# A minibinder for thiopurine S-methyltransferase

Our target was thiopurine S-methyltransferase from Bacteroidota.

Target sequence: MNLSADAWDERYTNNDIAWDLGEVSSPLKAYFDQLENKEIKILIPGGGNSHEAAYLFENGFKNIWVVDLSETAIGNIQKRIPEFPPSQLIQGDFFNMDDVFDLIIEQTFFCAINPNLRADYTTKMHHLLKSKGKLVGVLFNVPLNTNKPPFGGDKSEYLEYFKPFFIIKKMEACYNSFGNRKGRELFVILRSK

Starting binder sequence: LREEIREVEAKMRDLRQRLLTIPDDDDDDDAGVVERRRERRARLRADLAFYERRYRFLVRQSQ

Modelled complex:
């Protein structure tokens, strides 16, 4: 399988993006609407067209950072939101980032990386979060593909990855998943140790 | 009637999600932050209770 920057960029160029809901994920919207401190530094890795970044920016969060392998996906965000600071839209590899964030938002990135990288994902997330920083998002809780994205998983597998590095504040089925995601998503709130 | 039931179900799902994701209190949080979270939780619970009663009423009418 080809998970390279060029492969992902080709998918965005060809509008082959079935994972894109066209709007902010409803479980994440419910979480974002309850955040009071708009000064926090937020990372959205593998954000793609990132309707989540757009939603947060439109709601007054100004310290939002997006990293994605696809130059086309990054460009799409800038076109939709010309006021978005371009220095905070990073074309690059998440695993090469070296920074510190208050909050990292996970949606459709974990299921898109090679499963061999899931342990590295976890240690990288811990490294990128300040003490008591949070990893928050949705993970699929169903079998999916085995040889191409999206890759599935389940709660017991995820606990094995995350417990060494995170306090599990929430890992529970979403109540308000959108459309065909109903019954398939866990909402996670993980506090960095 | 069915459309109204579906709308009430959607409102209940959103309210349950918001209750699930209210930030936990931290020992370092000031009293104002803690009180605002308590008030928000109470409002969400009251709204959810309203829609749960409305849901039960609408379901009875459909039988």
């Amino acid at each position: 399988m080809n998970l390279s920057a060029d492969a992902w960029d080709e998918r965005y160029t060809n509008n082959d993006i079935a994972w894109d809901l066209g709007e902010v994920s409803s479980p994440l919207k419910a979480y974002f609407d309850q955040l009071e401190n708009k000064e926090i530094k937020i990372l959205i890795p593998g954000g793609g067209n990132s309707h989540e970044a757009a939603y947060l920016f439109e709601n007054g969060f100004k310290n939002i950072w997006v990293v994605d392998l696809s130059e086309t996906a990054i460009g799409n965000i800038q076109k939709r939101i010309p006021e978005f600071p371009p220095s905070q839209l990073i074309q690059g590899d998440f695993f090469n980032m070296d920074d510190v964030f208050d909050l990292i938002i996970e949606q459709t990135f974990f299921c898109a990386i090679n499963p061999n990288l899931r342990a590295d994902y976890t240690t990288k997330m811990h490294h990128l979060l300040k003490s008591k920083g949070k990893l928050v998002g949705v993970l699929f809780n169903v079998p999916l593909n085995t040889n191409k994205p999206p890759f599935g998983g389940d709660k017991s597998e995820y606990l094995e990855y995350f417990k060494p590095f995170f306090i599990i504040k929430k890992m529970e089925a979403c109540y308000n998943s959108f459309g065909n995601r109903k019954g398939r998503e866990l909402f996670v709130i993980l506090r960095s140790k | 009637l069915r459309e109204e039931i579906r709308e009430v179900e959607a409102k209940m799902r959103d309210l349950r999600q918001r209750l699930l994701t209210i930030p936990d209190d931290d020992d370092d949080d000031d009293a104002g932050v803690v009180e605002r979270r308590r008030e928000r939780r109470a409002r969400l619970r009251a709204d959810l209770a309203f829609y749960e009663r409305r849901y039960r009423f609408l379901v009875r009418q459909s039988q």

Every structure and outcome here came from computational prediction, and none was measured in an experiment.

## The binder's helices and their partners

We began with p.Arg13Ala. In the binder's first helix, Arg13 lay against target Tyr175 and Asn176, close to the target's positively charged Lys182. With alanine in place, the mutant was predicted to outbind the starting sequence, and it became the working design. Ala13 still met Asn176, so the long, charged side chain had probably cost more than it contributed.

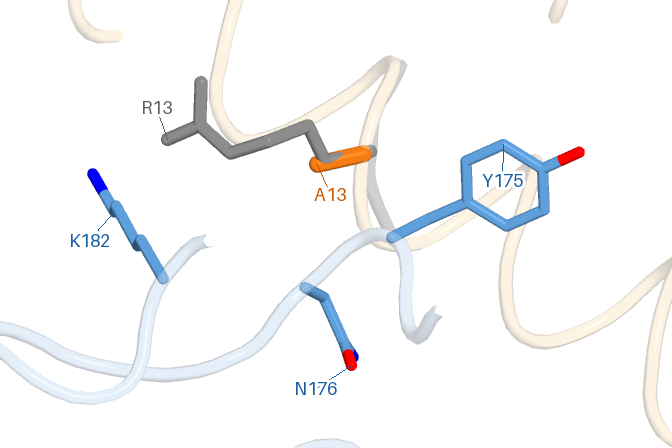
Here is p.Arg13Ala, with the old side chain in gray, the new one in orange, and target Tyr175, Asn176 and Lys182 in blue. These views use one predicted model apiece and draw its polar contacts as dashes; a bond that most other predictions lack is treated as absent in the text.

Next came p.Val33Tyr, in the second helix, where valine grazed target Glu36. Swapping in tyrosine gave a stronger predicted binder, and the substitution stayed. The ring also only brushed Glu36, so the contacts did not explain the gain.

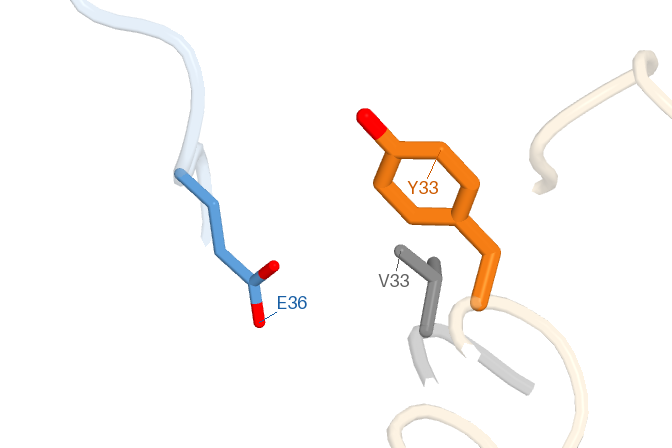
The substitution p.Val33Tyr beside target Glu36.

We then had p.Ala13Leu with p.Gln17Asn. Ala13 touched target Asn176, while Gln17 nestled among target Pro27, Ala30, Cys174 and Asn176 and hydrogen-bonded to the backbone of Tyr175. The bottom line on this pair was poorer predicted binding, and it was dropped. Leu13 only skimmed target Tyr175 and Asn176, and Asn17 lacked the backbone bond. Asparagine, one carbon shorter, plausibly could not reach, although leucine may have shared the blame.

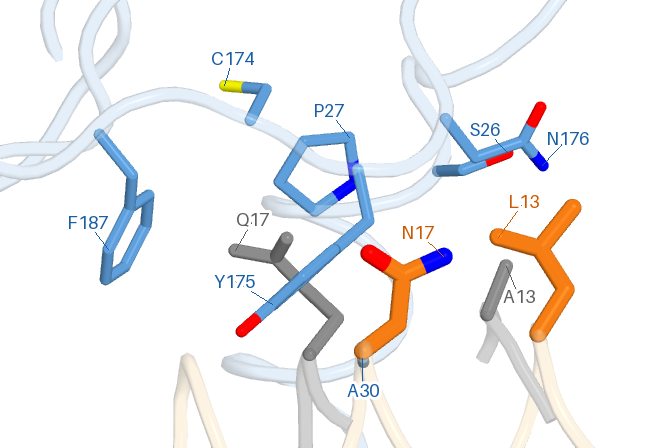
The substitutions p.Ala13Leu and p.Gln17Asn, with target residues including Pro27, Ala30, Tyr175 and Asn176.

Another mutant paired p.Gln17Asn with p.Arg16Met, replacing the same glutamine and an arginine that rested on target Tyr175. When these were introduced, the modelled complex was weaker, so neither was kept. Met16 preserved the tyrosine contact, but Asn17 bonded to target Ser26 instead of Tyr175. That pointed again to the shortened side chain, though it had not been tested alone.

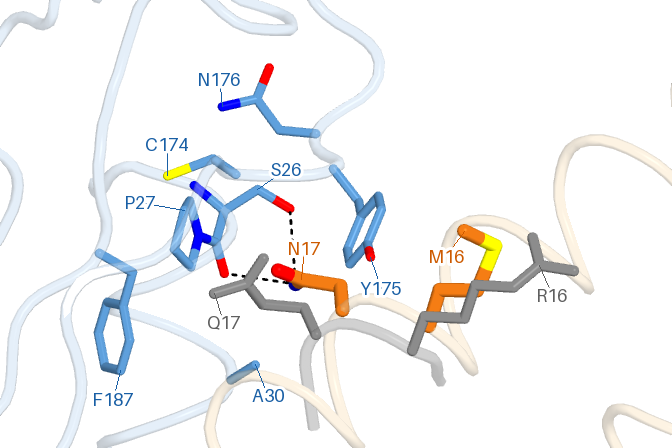
The substitutions p.Arg16Met and p.Gln17Asn, with target residues including Ser26, Tyr175 and Asn176.

What about p.Ala13Tyr with p.Arg16Gln, at the positions touching target Asn176 and Tyr175, respectively? According to the prediction, they made the binder worse at holding the target, and the working design stood. The mutant could not be placed reliably, leaving us no contacts to interpret and no way to divide the blame.

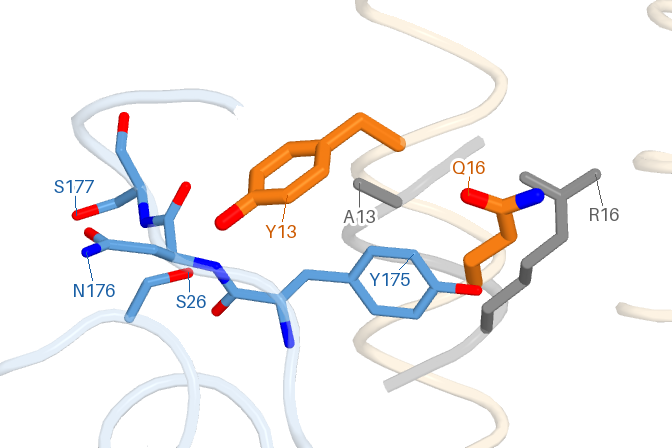
The substitutions p.Ala13Tyr and p.Arg16Gln near target Ser26, Tyr175, Asn176 and Ser177.

## The patch around target Tyr31 and Phe187

That brought us to p.Thr21Tyr. At the end of the first helix, Thr21 sat against target Tyr31 and Phe187 and hydrogen-bonded to Gln34. With tyrosine in place, the binder was predicted to fall far short of the working design, and the mutant was discarded. No trustworthy binding arrangement emerged. My inference was that a broad, rigid ring did not fit beside the target's own rings.

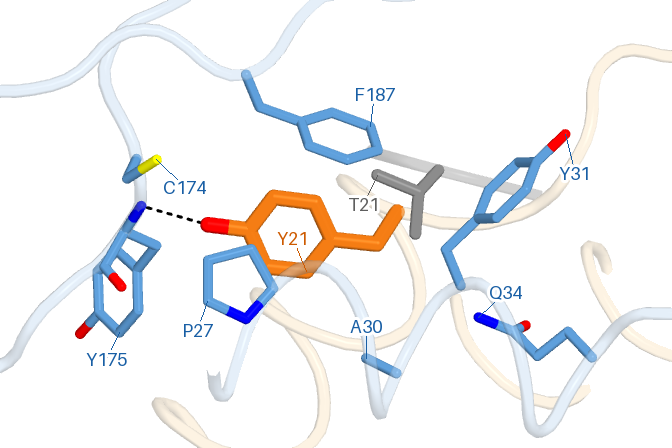
The substitution p.Thr21Tyr, with target residues including Tyr31, Gln34 and Phe187.

The same threonine changed in p.Thr21Met, joined by p.Pro23Asn, which replaced a loop proline leaning on target Gln34. After both swaps, predicted binding ended up about level with the working design, which we retained. Met21 touched target Ala30, Tyr31 and Phe187, and Asn23 grazed target Lys169. The patch seemed able to accommodate a long, flexible side chain, though the two substitutions could have offset each other.

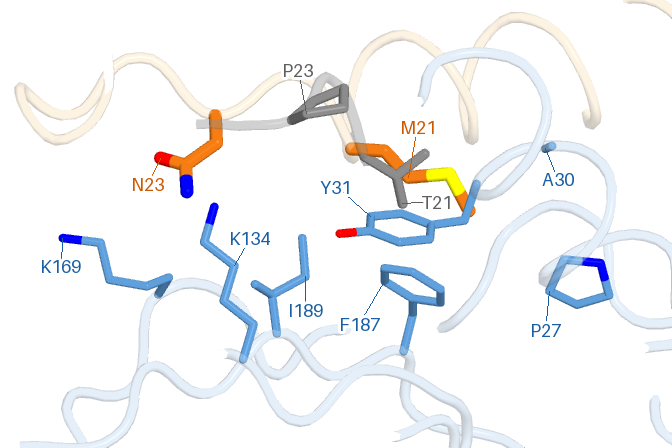
The substitutions p.Thr21Met and p.Pro23Asn, with target residues including Ala30, Tyr31, Lys169 and Phe187.

Then p.Thr21Ser removed just a methyl group from the residue facing those rings. The bottom line was essentially unchanged predicted binding, so threonine remained. Serine kept both aromatic contacts and the hydrogen bond to target Gln34, suggesting that the methyl added little.

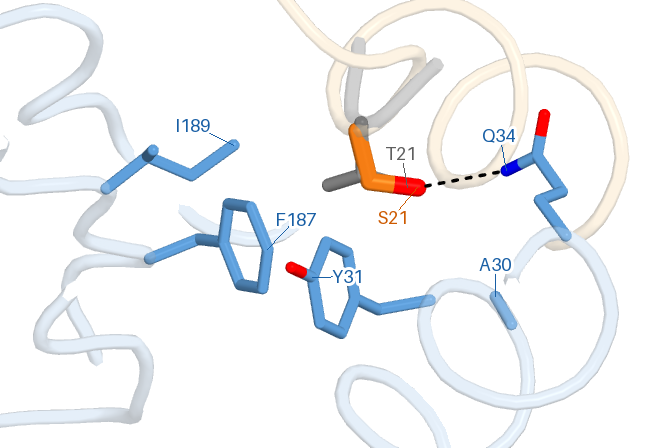
The substitution p.Thr21Ser among target Ala30, Tyr31, Gln34, Phe187 and Ile189.

We met p.Thr21Tyr again, now with p.Arg40Glu. From the second helix, Arg40 touched target Gln34 and formed a salt bridge with Glu36. When both were introduced, the computed complex was far weaker, and they were set aside. Its geometry was again uncertain. Tyrosine alone had already caused a large loss, so we could not judge the charge reversal.

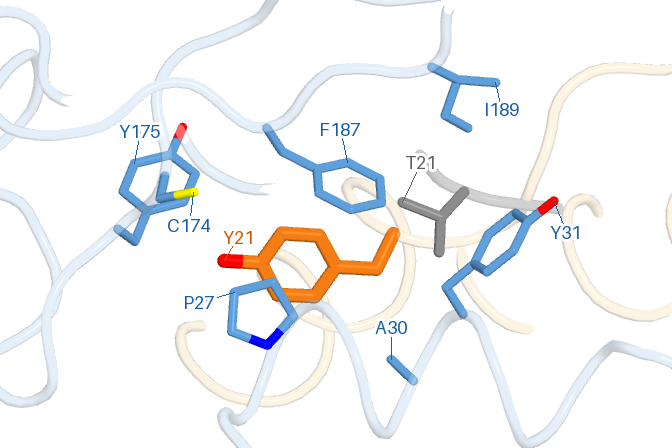
The p.Thr21Tyr site of this double mutant, with target residues including Tyr31, Tyr175 and Phe187.

## The polar contacts of the first helix and loop

The pair p.Asp14Ile and p.Asp24Glu altered two acidic residues: Asp14 hydrogen-bonded to target Asn176, and Asp24, in the loop, formed a salt bridge with target Lys169. According to the prediction, the mutant held the target less well, and both aspartates stayed. Ile14 found no lasting partner, while Glu24 touched Lys169 without the salt bridge. Either loss might have mattered, and notably, conserving a charge had not conserved its interaction.

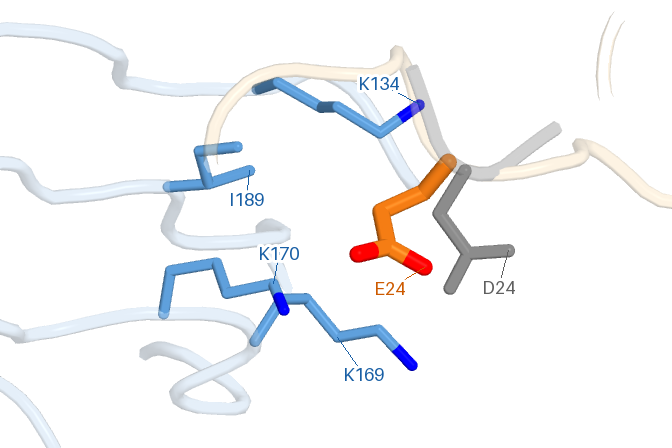
The substitution p.Asp24Glu with target Lys134, Lys169, Lys170 and Ile189.

Next were p.Ala13Arg and p.Ile22Leu. Ala13 rested on target Asn176, and the loop's Ile22 lightly touched target Gln34. With these in place, the binder was expected to underperform the working design, and the pair was dropped. Arg13 now lay on target Tyr175, Leu22 settled against Gln34, and binder Asp14 lost its bond to Asn176. Arginine was the likelier cause, since removing it alone had helped earlier.

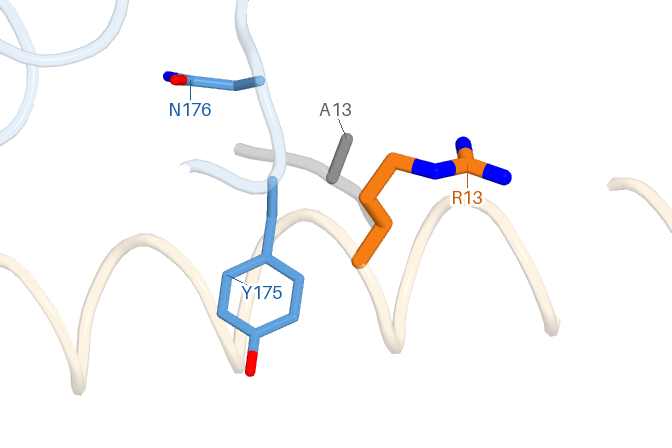
The substitution p.Ala13Arg beside target Tyr175 and Asn176.

## The second helix and the region around the loop

In the second helix, p.Arg45Glu reversed the charge of a residue with no persistent target contact. Swapping in glutamate left a stronger binder in the prediction, and this became the working design. Glu45 had no target partner either. Altered electrostatics within the binder were one possibility, but the contacts offered no explanation.

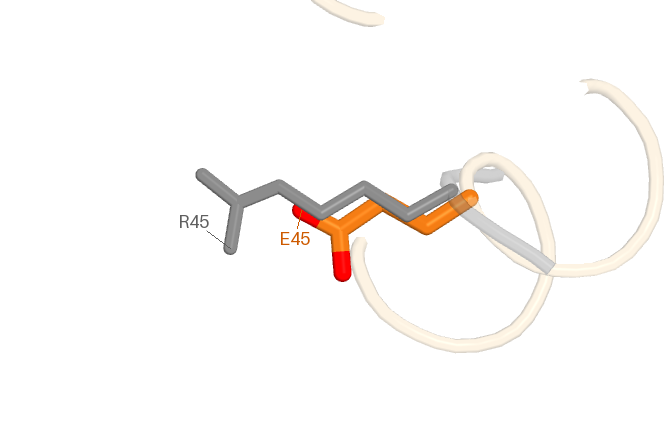
The substitution p.Arg45Glu, with no target residue near enough to draw.

We returned to the aromatic patch with p.Thr21Ala, accompanied by p.Arg37Leu. Thr21 still met target Tyr31, Phe187 and Gln34, whereas Arg37, in the second helix, had no regular partner on the target. The bottom line was improved predicted binding, and both were carried forward. Ala21 kept the ring contacts without the Gln34 hydrogen bond, and binder Leu20 now reached Phe187. A small nonpolar residue may have let the helix seat better, although Leu37 could also have contributed.

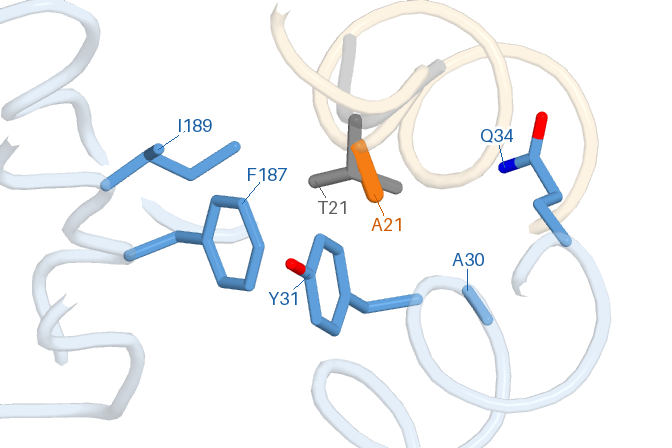
The substitution p.Thr21Ala among target Ala30, Tyr31, Gln34, Phe187 and Ile189.

Then p.Ile22Leu reappeared, alongside p.Phe57Tyr. Ile22 brushed target Gln34 and Ile189, and Phe57, in the second helix, made no sustained contact. When the two were introduced, the modelled complex was tighter, so we kept them. Leu22 lay more fully against Gln34, binder Arg18 regained a contact with target Ala30, and Tyr57 stayed off the interface. Leucine's different branching may have suited the loop, but its effect was not isolated.

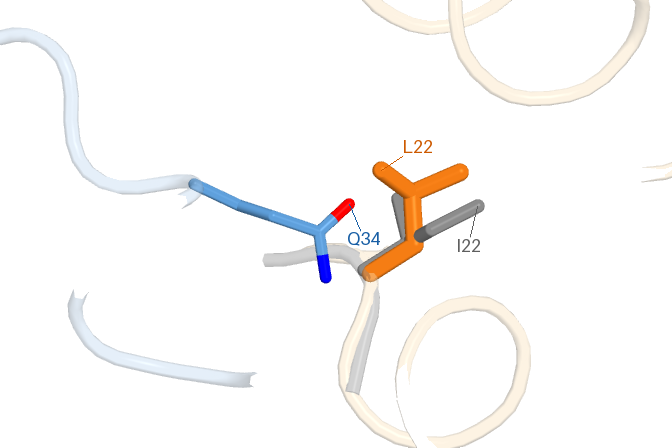
The substitution p.Ile22Leu beside target Gln34.

A triple mutant combined p.Asp26Glu in the loop with p.Glu39Ala and p.Gln61Arg in the second helix. None of the old residues consistently touched the target. According to the prediction, the trio made the binder better at holding it, and all three joined the working design. The new residues made no steady contacts either, but binder Ala21 reached target Ala30, and the backbone of binder Asp24 hydrogen-bonded to target Lys134 and Arg191. The benefit was probably indirect, and no single substitution could claim it.

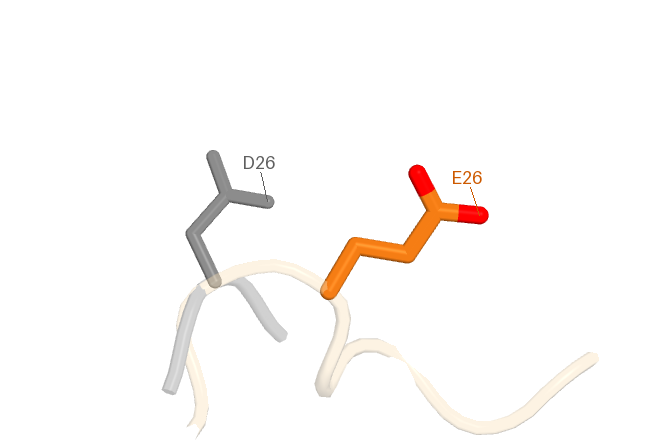
The substitution p.Asp26Glu, with no target residue within drawing range.

Back in the first helix, p.Leu19Asp replaced a leucine that only skimmed target Lys170. With aspartate in place, the binder was predicted to underperform the working design by a wide margin, so leucine stayed. Asp19 still grazed Lys170 without forming a salt bridge, and the backbone bonds from binder Arg18 to target Gln34 and from binder Asp24 to target Arg191 disappeared. Aspartate, charged and poor at forming helices, may have unsettled the structure supporting those contacts.

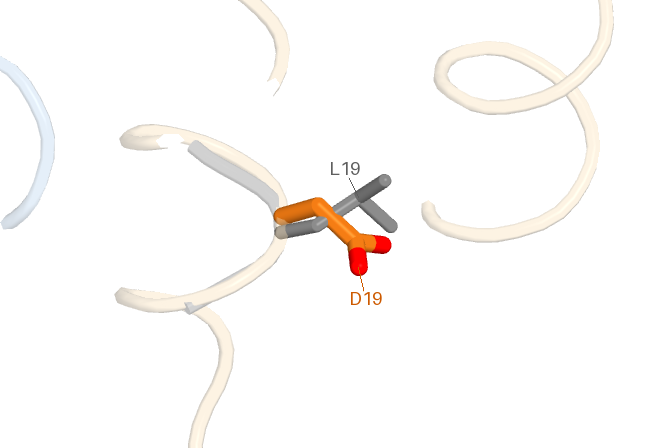
The substitution p.Leu19Asp, with no target residue close enough to show.

## The interface as a whole

The best design was therefore the one produced by the triple mutant, and its predicted binding was far better than that of the starting sequence. It carried p.Arg13Ala, p.Thr21Ala, p.Ile22Leu, p.Asp26Glu, p.Val33Tyr, p.Arg37Leu, p.Glu39Ala, p.Arg45Glu, p.Phe57Tyr and p.Gln61Arg.

Final binder sequence: LREEIREVEAKMADLRQRLLALPDDEDDDDAGYVERLRARRARLEADLAFYERRYRYLVRRSQ

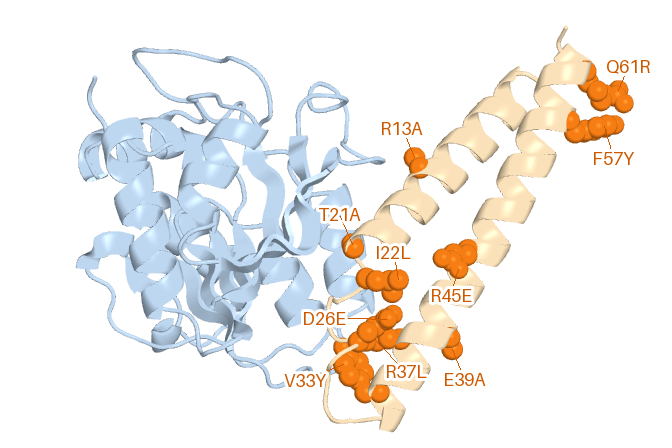
The whole final complex, with the target in pale blue, the binder in pale orange, and side chains that differ from the start as orange spheres.

So what did this target want? The predictions favored an interface carried by the binder's first helix and loop. Along the helix, that meant a small alanine at 13, a glutamine at 17 long enough to reach the backbone of target Tyr175, and nonpolar Leu20 and Ala21 against target Phe187. Serine, threonine and apparently methionine were also tolerated at 21. Binder Arg16 rested on Tyr175, and Arg18 paired with target Asp33, though neither Arg18 nor Leu20 was ever varied.

In the favored loop, Leu22 and Pro23 lay against target Gln34, while acidic Asp24, Asp25 and Asp27 met the target's basic Lys134, Lys169 and Arg191. The second helix added Tyr33 and Arg36 at target Glu36, and Arg40 at Gln34.

The predictions argued most clearly against tyrosine at binder position 21 and aspartate at 19. They also disfavored arginine at 13 and, on the evidence of paired substitutions only, other large residues there, asparagine at 17, and replacing Asp14 and Asp24 together. Several predicted gains came from residues with little or no target contact, so the positions behind the interface deserved attention too.